# Reading a minibinder's interface with Sm protein G

The surface covered here is a stretch of β-strands and adjoining loops on Sm protein G from Bigelowiella natans, where hydrophobic side chains lie among charged ones. A 90-residue minibinder meets it with a strand, two helices and several loops. Every structure and effect on binding below is a computed best guess, and none is a measurement.

Target sequence: MSIKINIPDLKLFMEEEIQIQLKNKLCLKGTLRGFDQFLNIVLEKSSYSKESNYFDILIVRGNSIISVSKL

Starting binder: QEEPFFVIMSLKKPIKDLTIEELIKILKELIKAVKEQAKEEGLDAKEFSGELLIAVFNPMQRSFKKNGKEDKIKGLSSVKAALKAIINNQ

Backbone model:
């Protein structure tokens, strides 16, 4: 098992558009609005990269995340 | 069915259209989910962090303000203050 993100890295991404790679091979895009000690992430105005699904607010479970990158 | 395993909460409905009742339900579900995750990690439920709640509140307040929903701004502010008081008294 590998943990690719931590709290200092997420602080740098606050209020930025980010891409999140999930363990189920799906990828999310959205604006980082916050996170907690479990690295659960709050996204605003998000969607899956391969789908047209849109979410005004989406809270991603921290243990489902492989990596986070700035867009 | 994939969403429950990777997502704690999702909101497809525009924030500006949420009722106070829906806001309270969303916040209760979020608190429950965070407490359940703390137990899974072997932590005391008292170690609940308000950071996730604040991260949800701010975009909601911004949307209500942009759309002139003053009653909802007041309601959300009152809920946020009550939650902070509970967290600080643990």

Each mutant is made from, and compared with, the reference: the best design so far, initially the starting binder. Replacements are always in the binder.

## 1. E40W

Problem: What does E40W, in the first helix, do to the complex?

Solution: It is predicted to destabilize it. The binder's Glu40 forms a salt bridge with target Arg61, whereas tryptophan finds no lasting partner. Giving up a charge pair for an unused ring probably explains the loss.

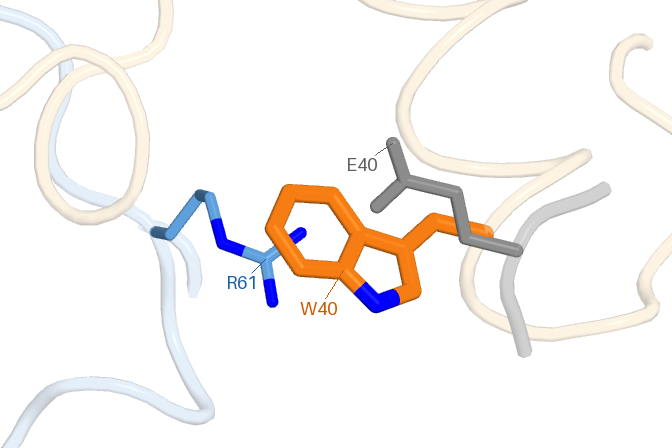
E40W near target Arg61, with the old binder laid onto the new pose, the old side chain gray, the new one orange and target residues blue. In every panel, a dashed line is a polar contact in that particular model; the discussion ignores those that don't recur across predictions.

## 2. A55D

Problem: How does A55D, in the second helix, compare with the reference?

Solution: This replacement is expected to hurt. The binder's Ala55 rests against target Gly34 and Val42. Aspartate reaches target Arg33 and hydrogen-bonds to the backbone of Phe35, but leaves Val42. The new bond may not repay the cost of stripping water from a carboxylate.

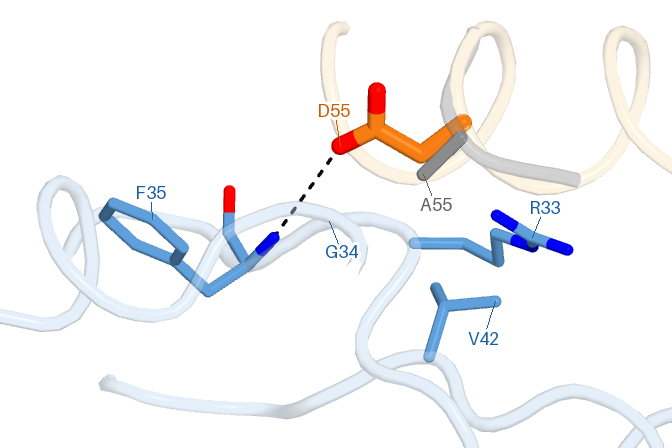
A55D with target Arg33, Gly34, Phe35 and Val42.

## 3. P59N

Problem: What follows from P59N, also in the second helix?

Solution: Predicted stability is about the same, and the reference stays. The binder's Pro59 lies against target Glu44 and Ile57, while asparagine keeps only Ile57. The salt bridge from binder Glu40 also disappears, so losing it is not always costly.

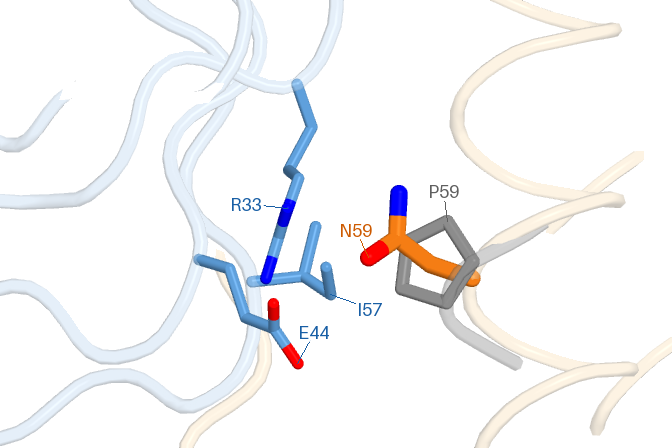
P59N with target Arg33, Glu44 and Ile57.

## 4. S10L, L11F, Q37T and E47L

Problem: S10L and L11F alter the strand, Q37T the first helix and E47L a loop. What is their joint effect?

Solution: Together they are expected to hurt. The binder's Leu10 adds contact with target Leu58, but its Phe11 lacks leucine's backbone hydrogen bond to target Asp56, and its Thr37 loses glutamine's bond to target Asn40. Position 47 stays peripheral. The lost bonds may outweigh the added packing, though no replacement can be singled out.

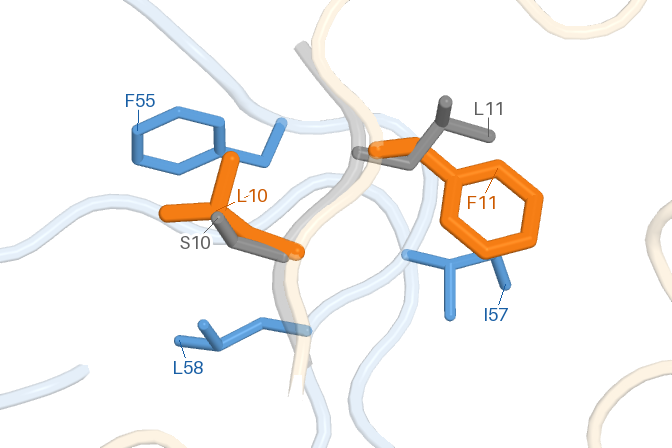
L11F and S10L with target Phe55, Ile57 and Leu58.

## 5. M9I and I15K

Problem: How does the binder fare with M9I in the strand and I15K in the following loop?

Solution: The pair is predicted to destabilize the complex severely, and the mutant cannot be placed reliably. In the reference, binder Met9 touches target Ile57 and Ile59, and binder Ile15 touches target Asp56 and Ile57. Either branching at position 9 or a charge at 15 could disturb this largely hydrophobic cluster.

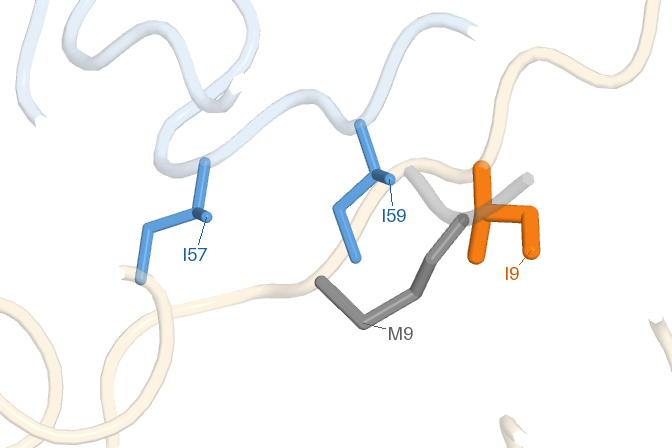
M9I with target Ile57 and Ile59.

## 6. L11I

Problem: What does L11I do in the strand?

Solution: It is expected to make little difference, so the reference is unchanged. Like leucine, isoleucine leans on target Ile57 and makes backbone hydrogen bonds with Asp56 and Ile57. In this setting the isomers appear interchangeable.

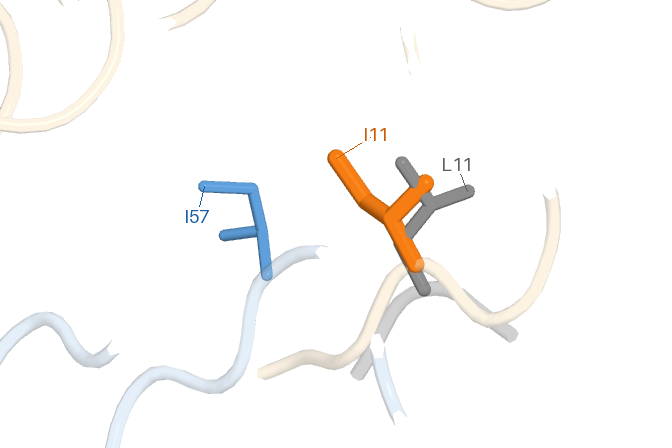
L11I with target Ile57.

## 7. A55S

Problem: A55S adds a hydroxyl to the second helix. What is the result?

Solution: The mutant is predicted to form a less stable complex. Serine keeps alanine's contacts with target Gly34 and Val42, while the salt bridge from binder Glu40 is lost. The local contacts do not explain this, but along with A55D it suggests that the site disfavors polar groups.

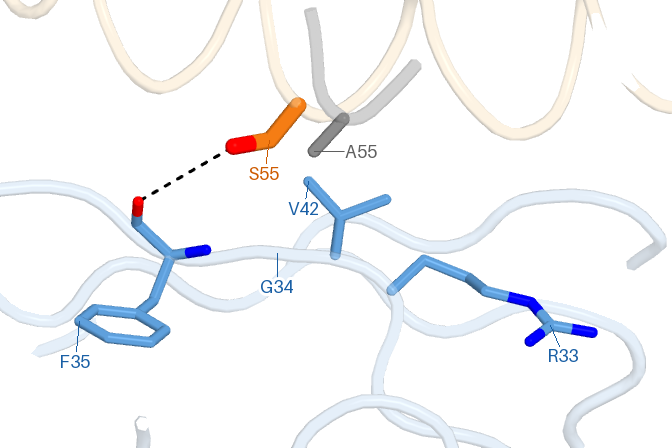
A55S with target Arg33, Gly34, Phe35 and Val42.

## 8. M9Y, K12I, E41Q and A55S

Problem: What happens when M9Y in the strand and K12I just beyond it join the helix replacements E41Q and A55S?

Solution: The set is expected to hurt badly, leaving no trustworthy bound arrangement. In the reference, binder Met9 meets target Ile57 and Ile59, while binder Lys12 and Glu41 meet target Phe55 and Phe38, respectively. A55S is unfavorable alone, but the others' shares are unknown.

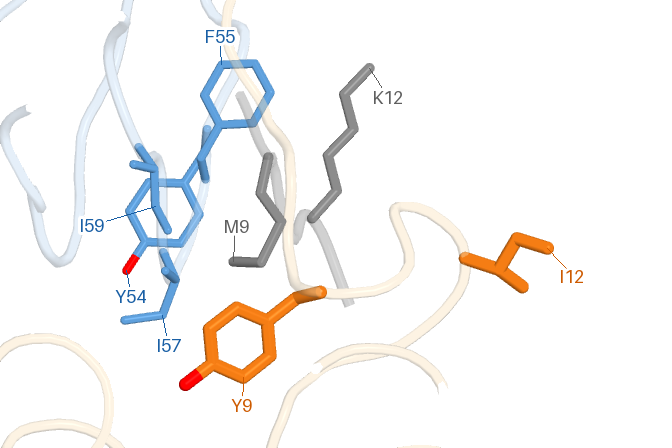
M9Y and K12I, with the mutant laid onto the earlier design's pose, near target Tyr54, Phe55, Ile57 and Ile59.

## 9. V7G, F48M, E51K and P59V

Problem: V7G and F48M lie in loops, E51K and P59V in the second helix. How do they act together?

Solution: They are predicted to stabilize the complex, and this mutant becomes the reference. The binder's Val59 keeps proline's contacts with target Glu44 and Ile57 and adds Arg33. E51K removes a negative charge beside target Asp36, plausibly easing repulsion. Binder Gly7 gives up valine's contact with target Leu58, and binder Met48 only grazes target Gln37. The credit belongs to the set.

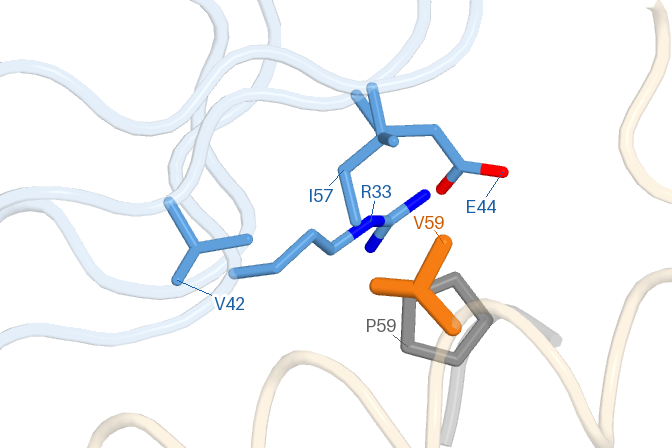
P59V with target Arg33, Val42, Glu44 and Ile57.

## 10. F5V, K12R, K51R and L52A

Problem: What comes of combining F5V and K12R in loops with K51R and L52A in the second helix?

Solution: A large destabilization is predicted. The binder's Leu52 nestles against target Phe35, Asn40 and Val42, whereas alanine reaches only Asp36. The new arginines at 12 and 51 touch target Phe55 and Phe35, respectively, and position 5 remains marginal. Lost leucine packing is a likely cause, though it is not isolated.

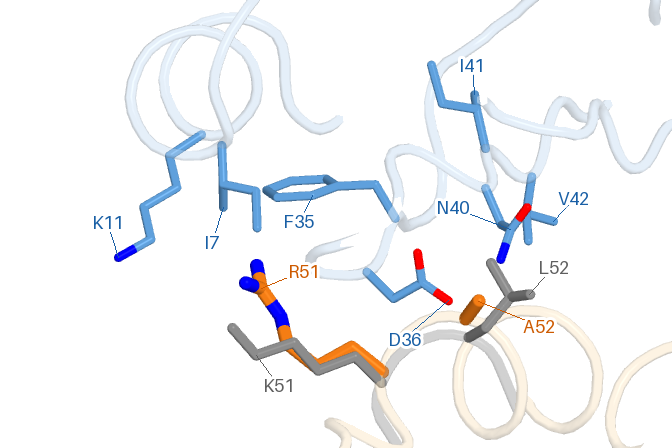
L52A and K51R with target residues including Phe35, Asp36, Asn40 and Val42.

## 11. K12M and L52S

Problem: How does the loop replacement K12M fare alongside the helix replacement L52S?

Solution: This mutant is expected to hurt binding greatly, and its position on the target is uncertain. Binder Lys12 has no persistent target contact in the reference, so suspicion falls on L52S. A small polar serine could hardly fill leucine's place against target Phe35 and Val42.

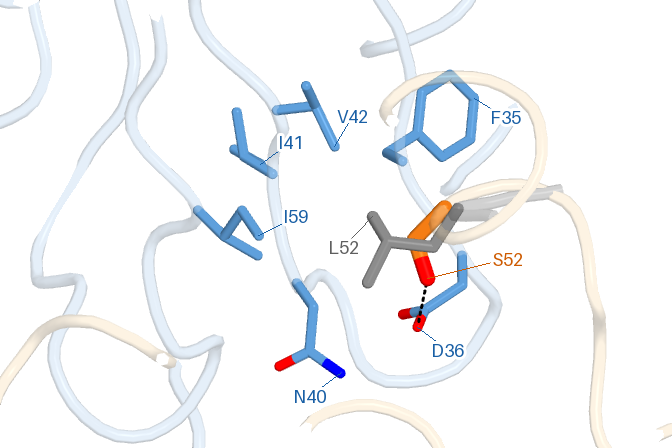
L52S with target Phe35, Asp36, Asn40, Ile41, Val42 and Ile59.

## 12. E2L and V56T

Problem: What is the effect of E2L, near the N-terminus, with V56T in the second helix?

Solution: The pair is expected to help and is carried into a new reference. Binder position 2 has no steady partner before or after. Threonine, shaped much like valine, keeps target Ile57 but leaves Val42 and Ile59, while binder Leu52 gains target Ile41 and Ile59. The helix may settle differently, but the contacts do not clearly explain the gain.

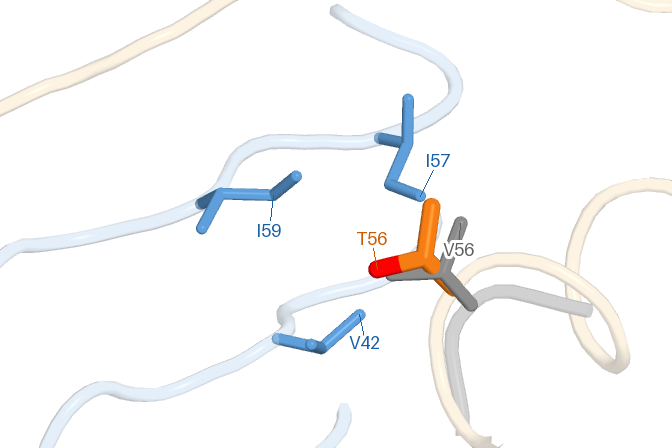
V56T with target Val42, Ile57 and Ile59.

## 13. V59A

Problem: What does V59A do in the second helix?

Solution: It is predicted to destabilize the complex. The binder's Val59 contacts target Arg33, Glu44 and Ile57, while alanine only brushes the latter two. Binder Leu52 also loses target Ile41. Since proline and asparagine reach Ile57 as well, alanine is probably too short here.

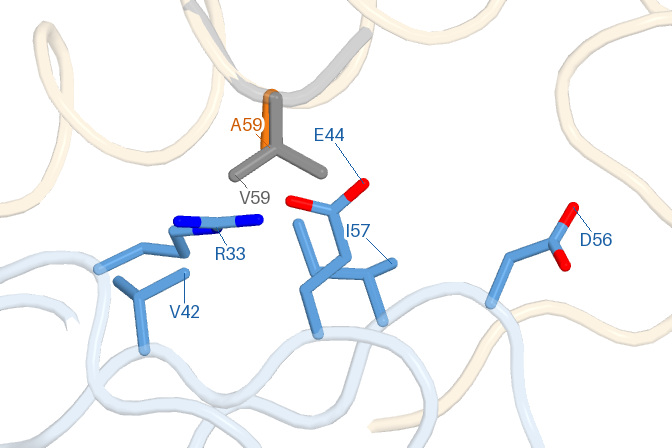
V59A with target Arg33, Val42, Glu44, Asp56 and Ile57.

## 14. G7S

Problem: How does G7S, in the loop before the strand, affect the complex?

Solution: Stabilization is predicted, and serine joins the reference. Glycine's backbone hydrogen bond with target Arg61 gives way to light contact with Leu58, Ile59 and Arg61, and the salt bridge from binder Glu40 is lost. However, binder Glu3, Phe5 and Phe6 gain contacts with target Phe55, Asn24 and Leu22, respectively. Serine, being less flexible than glycine, may help seat this loop.

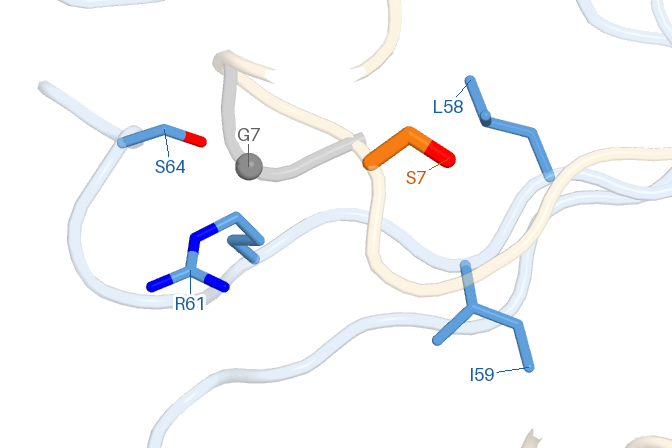
G7S with target Leu58, Ile59, Arg61 and Ser64.

## 15. M9F

Problem: What follows when M9F puts an aromatic ring in the strand?

Solution: The replacement is expected to help, making this mutant the reference. Phenylalanine keeps methionine's contacts with target Ile57 and Ile59, including the backbone pairing with Ile59. Binder Gln37 switches its hydrogen bond from target Asn40 to Arg61, and the Glu40 salt bridge returns. A rigid ring may cover the isoleucines better. Unlike the earlier isoleucine and tyrosine, it is tested alone.

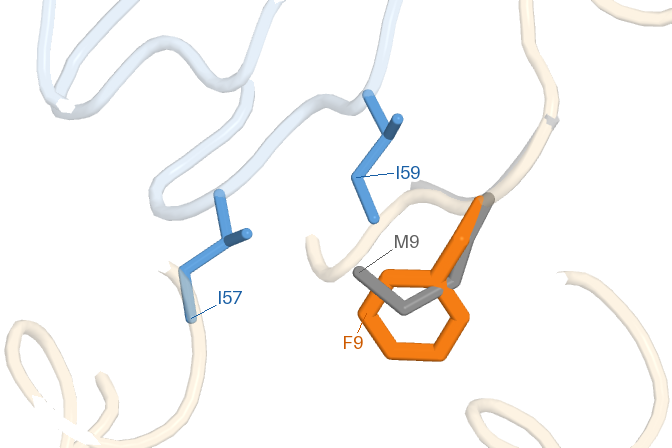
M9F with target Ile57 and Ile59.

## 16. L11F, E41Q, L52Q and T56V

Problem: How does L11F in the strand combine with E41Q, L52Q and T56V in the helices?

Solution: The combination is predicted to destabilize the complex sharply, and no dependable placement emerges. In the reference, binder Leu11 and Thr56 touch target Ile57, and binder Glu41 hydrogen-bonds to target Asn40. L52Q puts an amide where leucine meets target Phe35, Val42 and Ile59. That fits the other losses at position 52, although the causes cannot be separated.

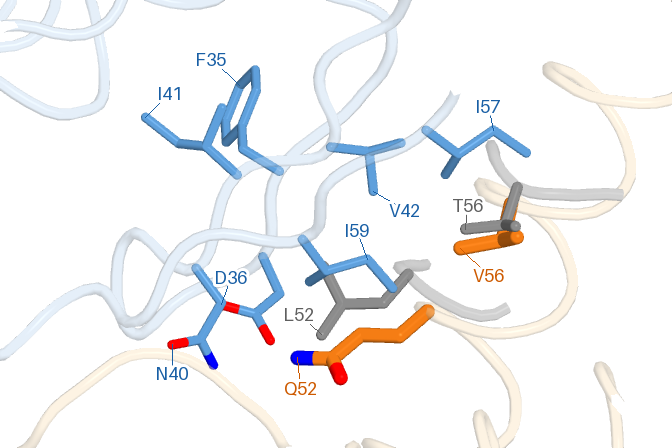
L52Q and T56V, with the mutant laid onto the earlier design's pose, near target residues including Phe35, Val42, Ile57 and Ile59.

## 17. F6I, L11Q, E40R and T56Q

Problem: What results from F6I in the N-terminal loop, L11Q in the strand, and E40R and T56Q in the helices?

Solution: They are expected to hurt considerably. F6I loses the ring's contacts with target Leu28, Tyr48, Phe55 and Leu58, though binder Leu2 picks up the last three. Binder Gln11 keeps the backbone bonds but loses packing against target Ile57, which binder Gln56 still touches. E40R turns the salt bridge with target Arg61 into a meeting of like charges. Several of these changes could contribute.

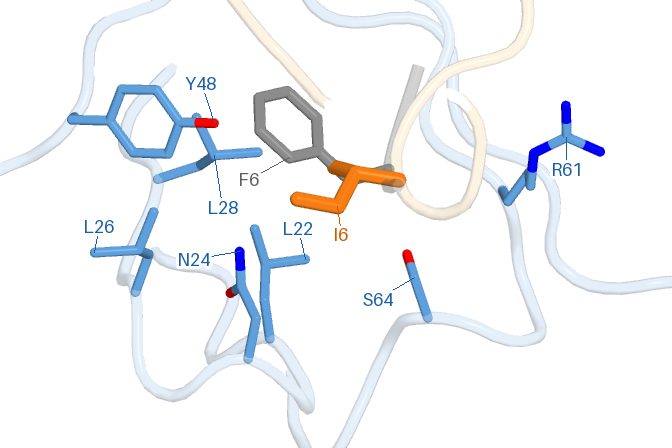
F6I with target residues including Leu22, Asn24, Leu28, Tyr48 and Arg61.

## 18. L11I

Problem: What does L11I do in the strand of the current reference?

Solution: Here it is predicted to destabilize the complex greatly. Isoleucine still touches target Ile57, but the backbone hydrogen bonds with Asp56 and Ile57 vanish. The binder shifts, and its Glu3, Pro4 and Phe5 lose target contacts. The same replacement is neutral in the starting binder, so tolerance for branching near the backbone seems to depend on the surrounding design.

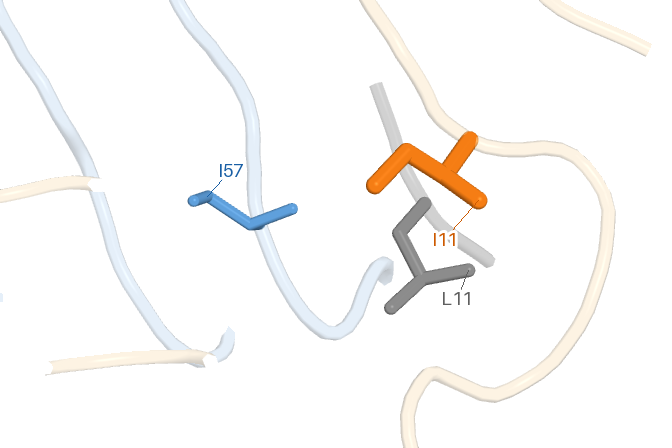
L11I with target Ile57.

## What this target wants

The best design is mutant 15, which differs from the start by E2L, V7S, M9F, F48M, E51K, V56T and P59V. It is predicted to form a far more stable complex, with a confidently modelled interface.

Final binder: QLEPFFSIFSLKKPIKDLTIEELIKILKELIKAVKEQAKEEGLDAKEMSGKLLIATFNVMQRSFKKNGKEDKIKGLSSVKAALKAIINNQ

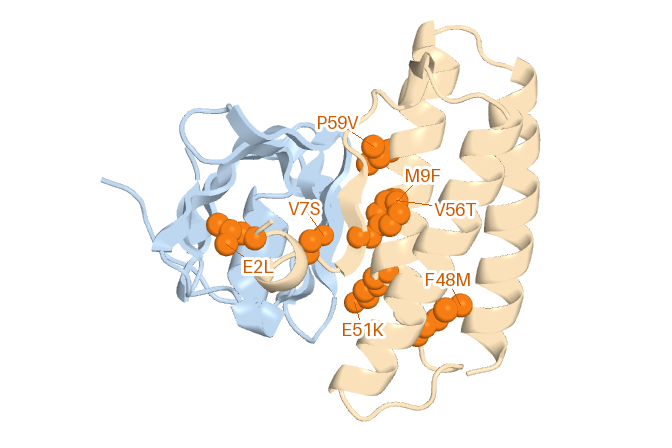
The whole final complex, with the target pale blue, the binder pale orange and side chains that differ from the start as orange spheres.

The predictions favor a binder strand, positions 8 to 11, that pairs its backbone with target Asp56, Ile57 and Ile59. Hydrophobic side chains cover the two isoleucines, with phenylalanine preferred to methionine at 9 and leucine the safest choice at 11. In the preceding loop, serine is preferred to glycine at 7, and binder Phe6 spreads across target Leu22, Leu28, Tyr48, Phe55 and Leu58.

In the second helix, the predictions favor leucine at 52 against target Phe35, Val42 and Ile59, a small nonpolar alanine at 55, and valine over alanine at 59. Lysine at 51 and threonine at 56 have support only as parts of combinations. Glutamate at binder position 40 suits target Arg61, although its salt bridge comes and goes.

The changes to avoid are those that break the strand pairing, put polar groups at 55, shorten 59, or place tryptophan at 40. Small or polar residues at 52, a smaller side chain at 6 and a positive charge at 40 also look unfavorable, though they appear only alongside other replacements.